The target was ribose-5-phosphate isomerase B from Planctomycetota, an enzyme that interconverts ribose 5-phosphate and ribulose 5-phosphate. The site was a mostly helical surface, with a small hydrophobic patch set among acidic side chains and arginines.

Target sequence: MRISLGSDHRGVQIKARLIQSLTANSYEILDEGTFNDSSVDYPDFAEVVARRVSDGQADRGILICGTGIGMAITANKFAGVRAAPCYDEVMVEMSRRHNDVNVLCLPGDLIGERSIDDLVLRWLQTEFDGGRHAERIAKIEKIEKENVNGPNCHSNNRAAGHTTAADSQAS

The starting minibinder, 83 residues long: MEGKIARLKTLLARARQELANDADPDNFPLEAAIVYISRSIHFLSKGDDELFRNIRVKIRAHYERYGSQLPKHAREGLEVLLQ

The two are predicted to dock like this:
């Protein structure tokens, strides 16, 4: 399993410890930065990680920042990415079992380093349950597909030749 | 402690059966109870007192809110952890 990892400047040490733990468990790691404590903009690292997962270059993404919320918002802009901030054992397991979360956003300022290590390993070991949950994810994927290029792209103003009924059938 | 862990493992297996047989496929209180029991067994088996103390706070809150709604074995599992 290949994992893309990113953090903001406060998460650098947590990320370094996590890489050691995950490598010891035979995971392949892509460290996307940041690499020092110089201040950075979290969307830049969320974008790199989310793109790896969206393009199939990584199976999972992990993002570490203050609350994880902003990174999750950013990552969810990428097709096929399901990112969630998870703060505890129930959220981590349910994010996998029910929501097939593929990008985990950890609140590095709110939980301890030992909790982060435990939560990440449990998240990676928890399988998606499928069944009715897959049906719900298919509805999310349908919404995502319908909003490719934003709402204005399906307003029938495409191409100089006119909008047609076929524009709504571009499945 | 080994006897307590063995008892919790039995209760966990039964609680998972209770979930599989539950009429509500989205029974969050029961699903969360199962996670709490499972992770507590893991922390107790490792001797990780800090992680066990942390999760036990969450178990107490969950039990106070949902304990009367839980089926027998899930409920008993949380009760054992709160002793």
């Amino acid at each position: 399993m290949r994992i893309s990892l990113g953090s903001d400047h406060r998460g650098v040490q947590i990320k370094a410890r996590l890489i050691q733990s995950l490598t010891a468990n035979s995971y392949e790691i892509l460290d996307e930065g940041t690499f020092n404590d110089s201040s950075v903009d979290y969307p830049d690292f969320a974008e790199v990680v989310a793109r790896r997962v969206s393009d199939g270059q990584a199976d999972r993404g992990i993002l570490i920042c203050g609350t994880g919320i902003g990174m999750a918002i950013t990552a969810n802009k990428f097709a096929g990415v399901r990112a969630a901030p998870c703060y505890d054992e129930v959220m981590v397991e349910m994010s996998r079992r029910h929501n097939d979360v593929n990008v985990l956003c950890l609140p590095g300022d709110l939980i301890g380093e030992r909790s982060i290590d435990d939560l990440v390993l449990r998240w990676l070991q928890t399988e998606f349950d499928g069944g009715r949950h897959a049906e719900r994810i298919a509805k999310i994927e349908k919404i995502e597909k319908e909003n490719v290029n934003g709402p204005n792209c399906h307003s029938n103003n495409r191409a100089a030749g006119h909008t047609t009924a076929a524009d709504s059938q571009a499945s | 402690m080994e006897g307590k862990i063995a008892r919790l493992k039995t209760l966990l297996a039964r609680a998972r059966q209770e979930l599989a047989n539950d009429a509500d496929p989205d029974n969050f209180p029961l699903e969360a109870a199962i996670v709490y029991i499972s992770r507590s067994i893991h922390f107790l088996s490792k001797g990780d007192d800090e992680l066990f103390r942390n999760i036990r706070v969450k178990i107490r809150a969950h039990y106070e809110r949902y304990g009367s709604q839980l089926p027998k074995h899930a409920r008993e599992g949380l009760e054992v952890l709160l002793q």

None of these binders was made or tested; all structures and outcomes were computed.

In the starting model, the binder's second helix laid F28, A32, V35 and Y36 against target V90. Salt bridges joined binder D26 to target R132 and R136, E31 to R97, R39 to D118, D48 and E50 to R114, and K58 to E89. Below, residues numbered above 83 belong to the target, and the rest to the binder.

## Round 1: R39Y and I55R

The predicted call on R39Y with I55R was worse than the start. R39 had paired with target D118, and both original residues had rested against E89. The variant could not be placed reliably on the target. Losing the salt bridge may have hurt, but the two effects could not be separated.

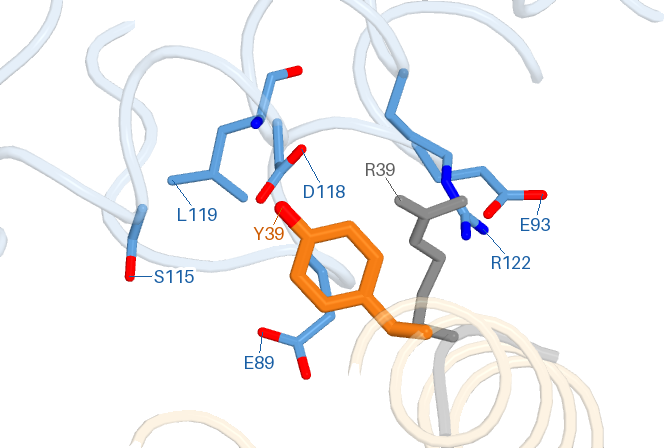
R39Y near target E89, D118 and R122, with the old side chain gray, the new one orange and target residues blue. These views use one predicted model apiece and draw its polar contacts as dashes; a bond that most other predictions lack is treated as absent in the text.

## Round 2: K58H

K58H was a probable impairment to modelled binding. The lysine, on helix 3, had touched target D88 and paired with E89, while the histidine variant found no convincing fit. Shorter and mostly neutral, histidine was likely a poor partner for that glutamate.

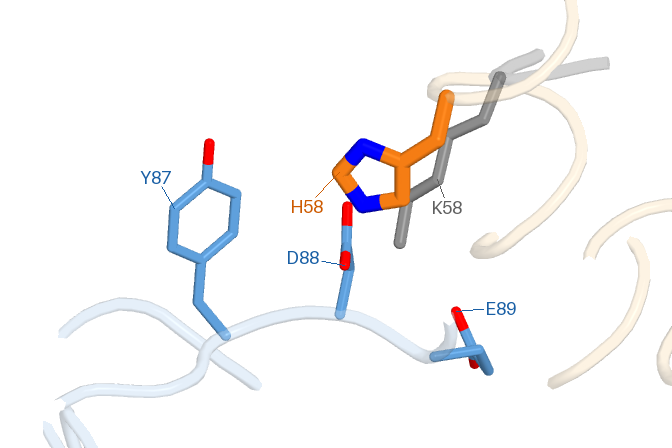
K58H beside target Y87, D88 and E89.

## Round 3: E31K, F43I and E50Y

With the start still the baseline, E31K, F43I and E50Y lowered predicted affinity. The glutamates had paired with target R97 and R114, and F43 had leaned on D118. No dependable complex emerged. A lysine facing R97 plausibly turned attraction into repulsion, though any of the three could have contributed.

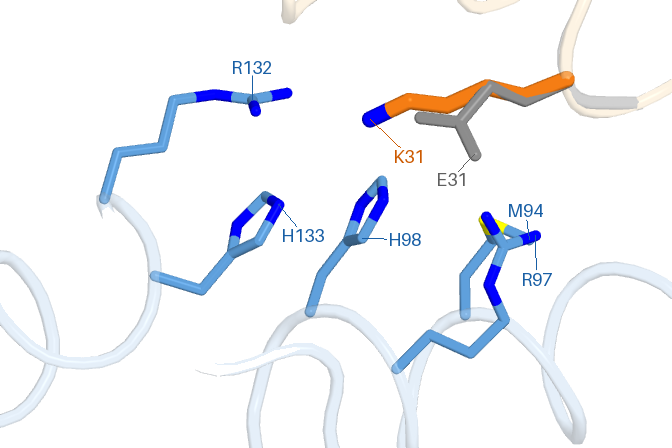
E31K, overlaid on the earlier design's pose, near target M94, R97 and H98.

## Round 4: D26E, F43R and K58E

For D26E, F43R and K58E, the computed verdict was worse. The original residues had met the target at R132 and R136, at D118, and at E89, respectively. The new contacts were uncertain, but K58E was a reasonable suspect because it replaced E89's positive partner with another acid.

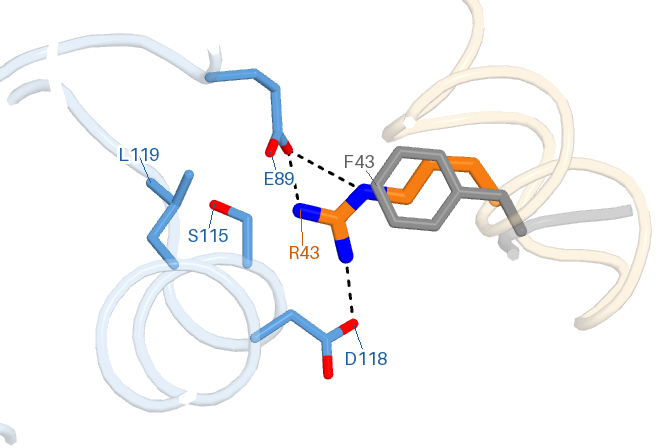
F43R near target E89, S115 and D118.

## Round 5: L19Y and D48E

L19Y with D48E was a probable wash in the prediction. Tyrosine only grazed target R97, as leucine had. The longer acid at loop position 48 kept its salt bridge to R114, while binder E50 lost its own. Neither mutation was kept.

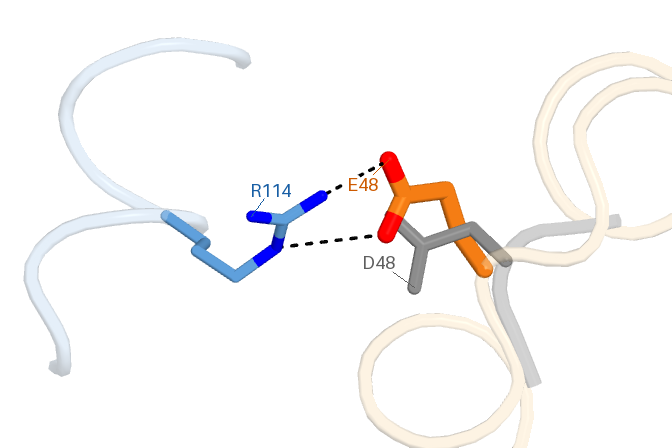
D48E beside target R114.

## Round 6: V35H, R39E and K58T

Relative to the current lead, V35H, R39E and K58T sharply lowered predicted affinity. V35 had nestled against target E89, V90 and E93, while R39 and K58 had each paired with an acid. The model could not settle on a binding position. Removing both positive charges while putting a larger, polar ring beside V90 was probably too much disruption.

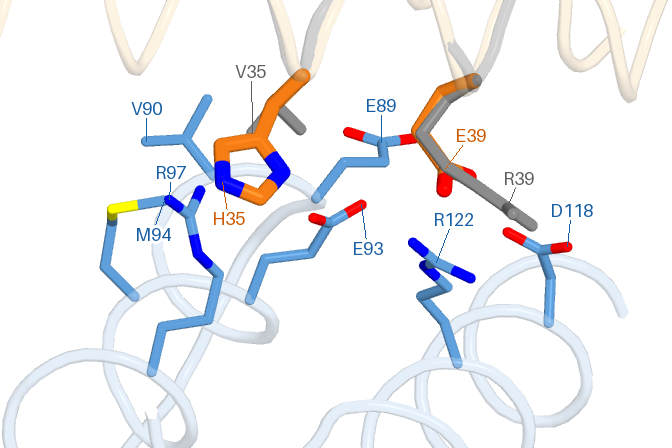
V35H and R39E, overlaid on the earlier design's pose, near target E89, V90, E93 and D118.

## Round 7: L19A

The predicted call on L19A was no difference. Trimming this helix 1 residue removed a faint contact with target R97, and binder E31 lost its hydrogen bond to H98. As in round 5, position 19 seemed peripheral, and the start remained the current lead.

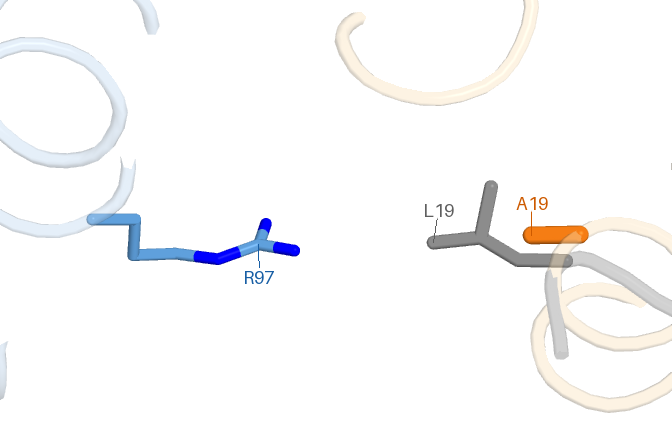
L19A near target R97.

## Round 8: D26N, E31L, F43Q and I55R

Together, D26N, E31L, F43Q and I55R were a probable large impairment to computed binding. The first two neutralized the partners of target R132, R136 and R97, and the others replaced hydrophobic residues lying against D118 and E89. With no trustworthy structure, the lost charge pairing was only one possible explanation.

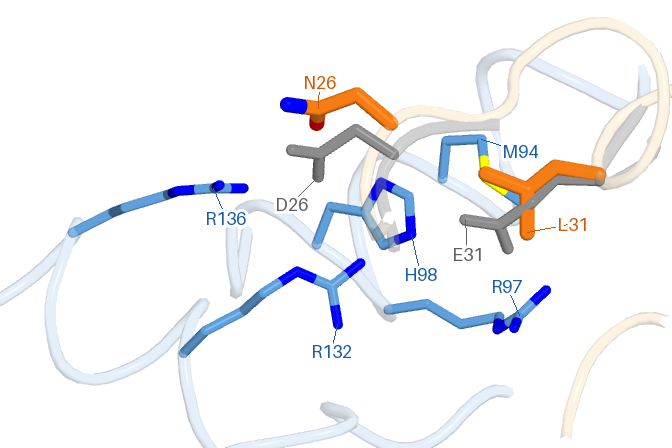
E31L and D26N, overlaid on the earlier design's pose, near target R97, R132 and R136.

## Round 9: R39P and L51G

Against the current lead, R39P and L51G reduced expected affinity. Both original residues had contacted target D118, and L51 had also touched S115. The variant's placement was unresolved. Proline interrupts helical hydrogen bonding and glycine loosens helices, so the fold may have suffered along with the interface.

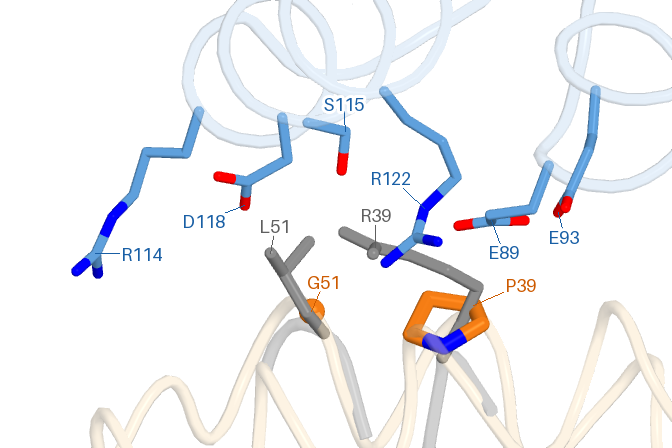
R39P and L51G near target E89, S115, D118 and R122.

## Round 10: S38D and F43Y

For S38D with F43Y, the predicted call was better, and the pair entered the current lead. S38 had made no lasting contact, whereas aspartate formed a salt bridge with target R122, despite sitting near E93. Tyrosine kept the ring against D118, also leaned on E89, and hydrogen-bonded to both, using a hydroxyl that phenylalanine lacks. Binder H42 gained a hydrogen bond to D118 too. Either mutation, or both, could have supplied the gain.

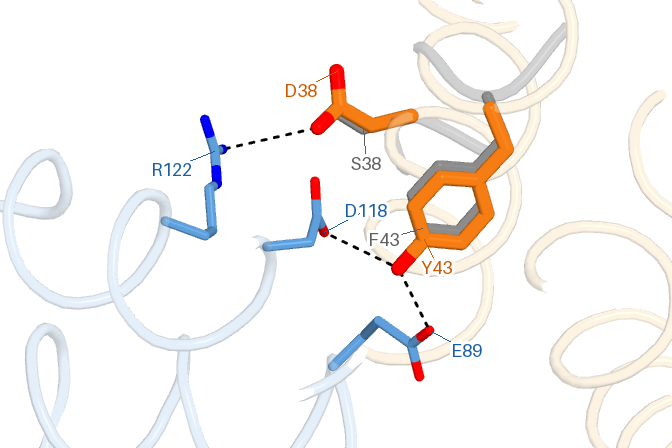
F43Y and S38D with target E89, D118 and R122.

## Round 11: D26E, D48E, N54R and K58E

D26E, D48E, N54R and K58E were modelled as a probable impairment and were dropped. D26 and D48 had paired with target arginines, N54 had only brushed S115, and K58 had paired with E89. The new contacts could not be read with confidence. Since both aspartate swaps preserved charge, suspicion again fell on K58E, without proof.

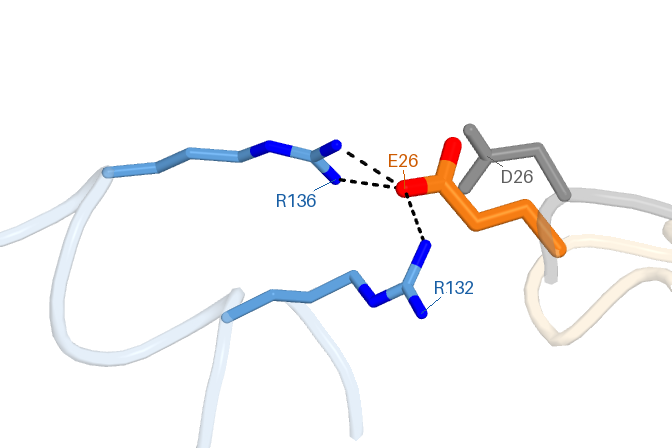
D26E near target R132 and R136.

## Round 12: R39W

With the round 10 design as the baseline, R39W raised predicted affinity and was carried forward. Arginine had paired with target D118 but sat close to the positive R122. Tryptophan spread across E89, D118, L119 and R122 and hydrogen-bonded to E93. The gain came even though binder E31 lost its bridge to R97 and K58 its contact with D88.

The broad indole ring probably filled this space better while relieving repulsion. Removing the positive charge was no guarantee, as the variants carrying tyrosine, glutamate or proline here had all lost, albeit alongside other mutations.

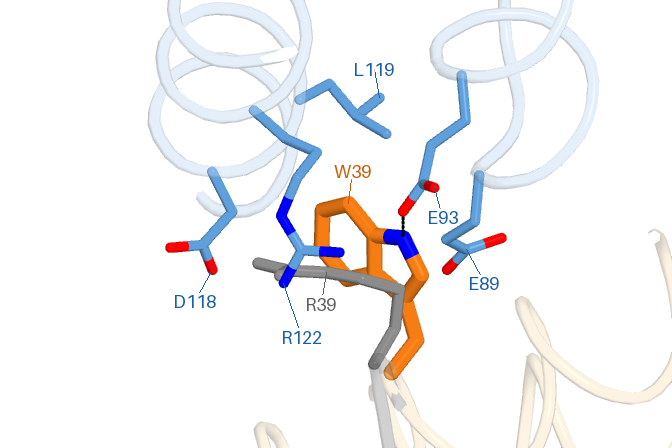
R39W among target E89, E93, D118, L119 and R122.

## Round 13: E31I, L51R and K58M

The computed verdict on E31I, L51R and K58M was far worse. Isoleucine still touched target M94 but gave up the hydrogen bond to H98. Arginine lay against S115, as leucine had. Methionine reached D88 but could not form the salt bridge to E89, and binder V35 also slipped off E89. The lost polar contacts may explain the drop, consistent with round 2.

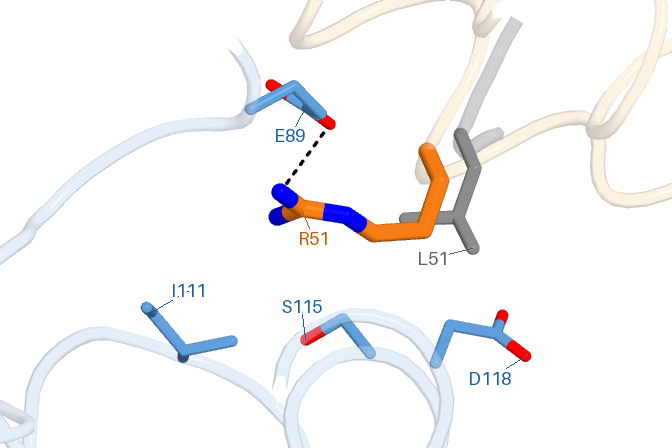
L51R near target I111, S115 and D118.

## Round 14: V35I

V35I was a probable wash for predicted binding and was set aside. Isoleucine kept valine's contacts with target E89, V90 and E93 and added M94, which binder F28 now reached as well. The extra packing brought no clear benefit.

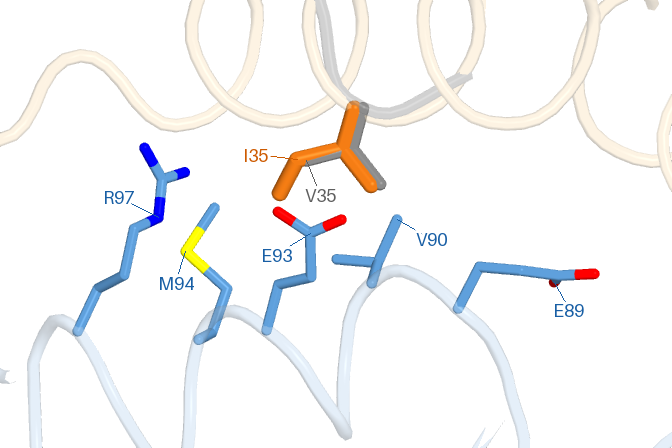
V35I beside target E89, V90, E93 and M94.

## Round 15: L19F, A32K and E50L

Compared with the round 12 design, L19F, A32K and E50L raised expected affinity, and all three joined the current lead. Position 19 still had no steady partner, and lysine rested on target V90 as alanine had. Leucine lay against R114, which E50 had no longer been engaging. Elsewhere, binder F28 and E31 gained packing against M94 and H98, respectively, while V35 lost E89. An arginine's carbon stem can suit a hydrophobic neighbor, so L50 may have helped, though it was never tried alone.

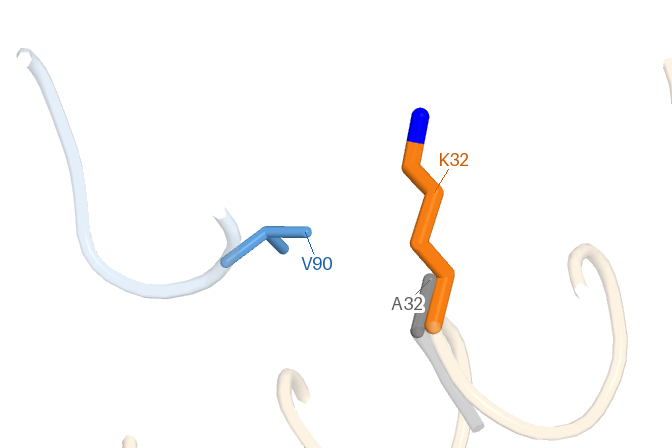
A32K beside target V90.

## Round 16: D26E, F28M, E31D and V35I

The predicted call on D26E, F28M, E31D and V35I was better, and all four were kept. The longer E26 retained the bridges to target R132 and R136 and added packing against R132. The shorter D31 gave up H98, but restored the bridge to R97 and was no longer close to the like-charged D129. Isoleucine added M94, while M28 lost phenylalanine's hold on V90 and M94. Since V35I alone had changed little earlier, better-placed acids were a plausible, unproven explanation.

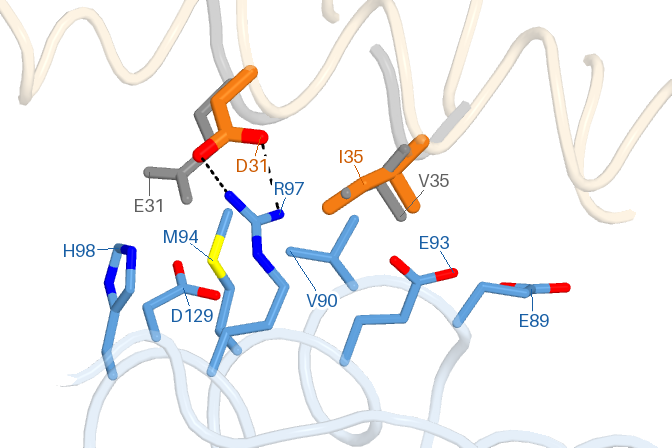
V35I and E31D near target V90, M94, R97, H98 and D129.

## The final design

Round 16 produced the best design, predicted to bind far better than the start. It carried L19F, D26E, F28M, E31D, A32K, V35I, S38D, R39W, F43Y and E50L.

Final sequence: MEGKIARLKTLLARARQEFANDADPENMPLDKAIIYIDWSIHYLSKGDDLLFRNIRVKIRAHYERYGSQLPKHAREGLEVLLQ

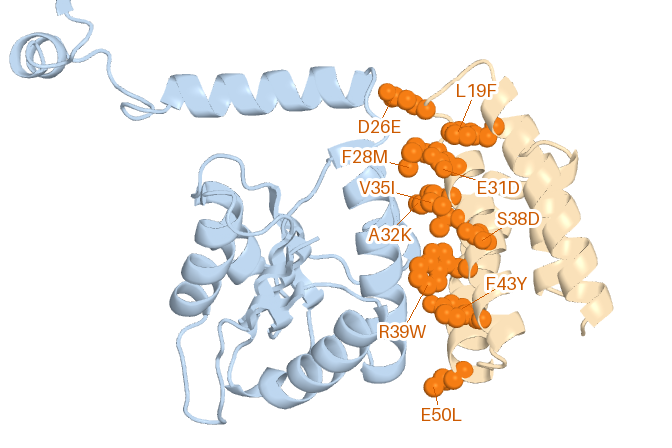
The final complex, with the target pale blue, the binder pale orange and side chains that differ from the start as orange spheres.

## What this target wants

The predictions favored an interface carried by helix 2: K32, Y36 and a branched hydrophobic residue at 35 around target V90, tryptophan at 39 reaching L119, and tyrosine at 43 hydrogen-bonding to E89. On helix 3, hydrophobic residues at 50, 51 and 55 lay against R114, S115 and E89.

Around that core, they favored matched charges. Binder acids at 26, 31, 38 and 48 faced target arginines, while K46 and K58 faced D118 and E89. The lysine at 58 had particularly good support, as every variant that replaced it fared worse. Position 19 appeared tolerant.

The models argued against removing that lysine and, with the weaker evidence of combined mutations, against losing the acids at 26 or 31, putting polar or charged residues at 35, 51 or 55, and placing proline or glycine in the interface helices.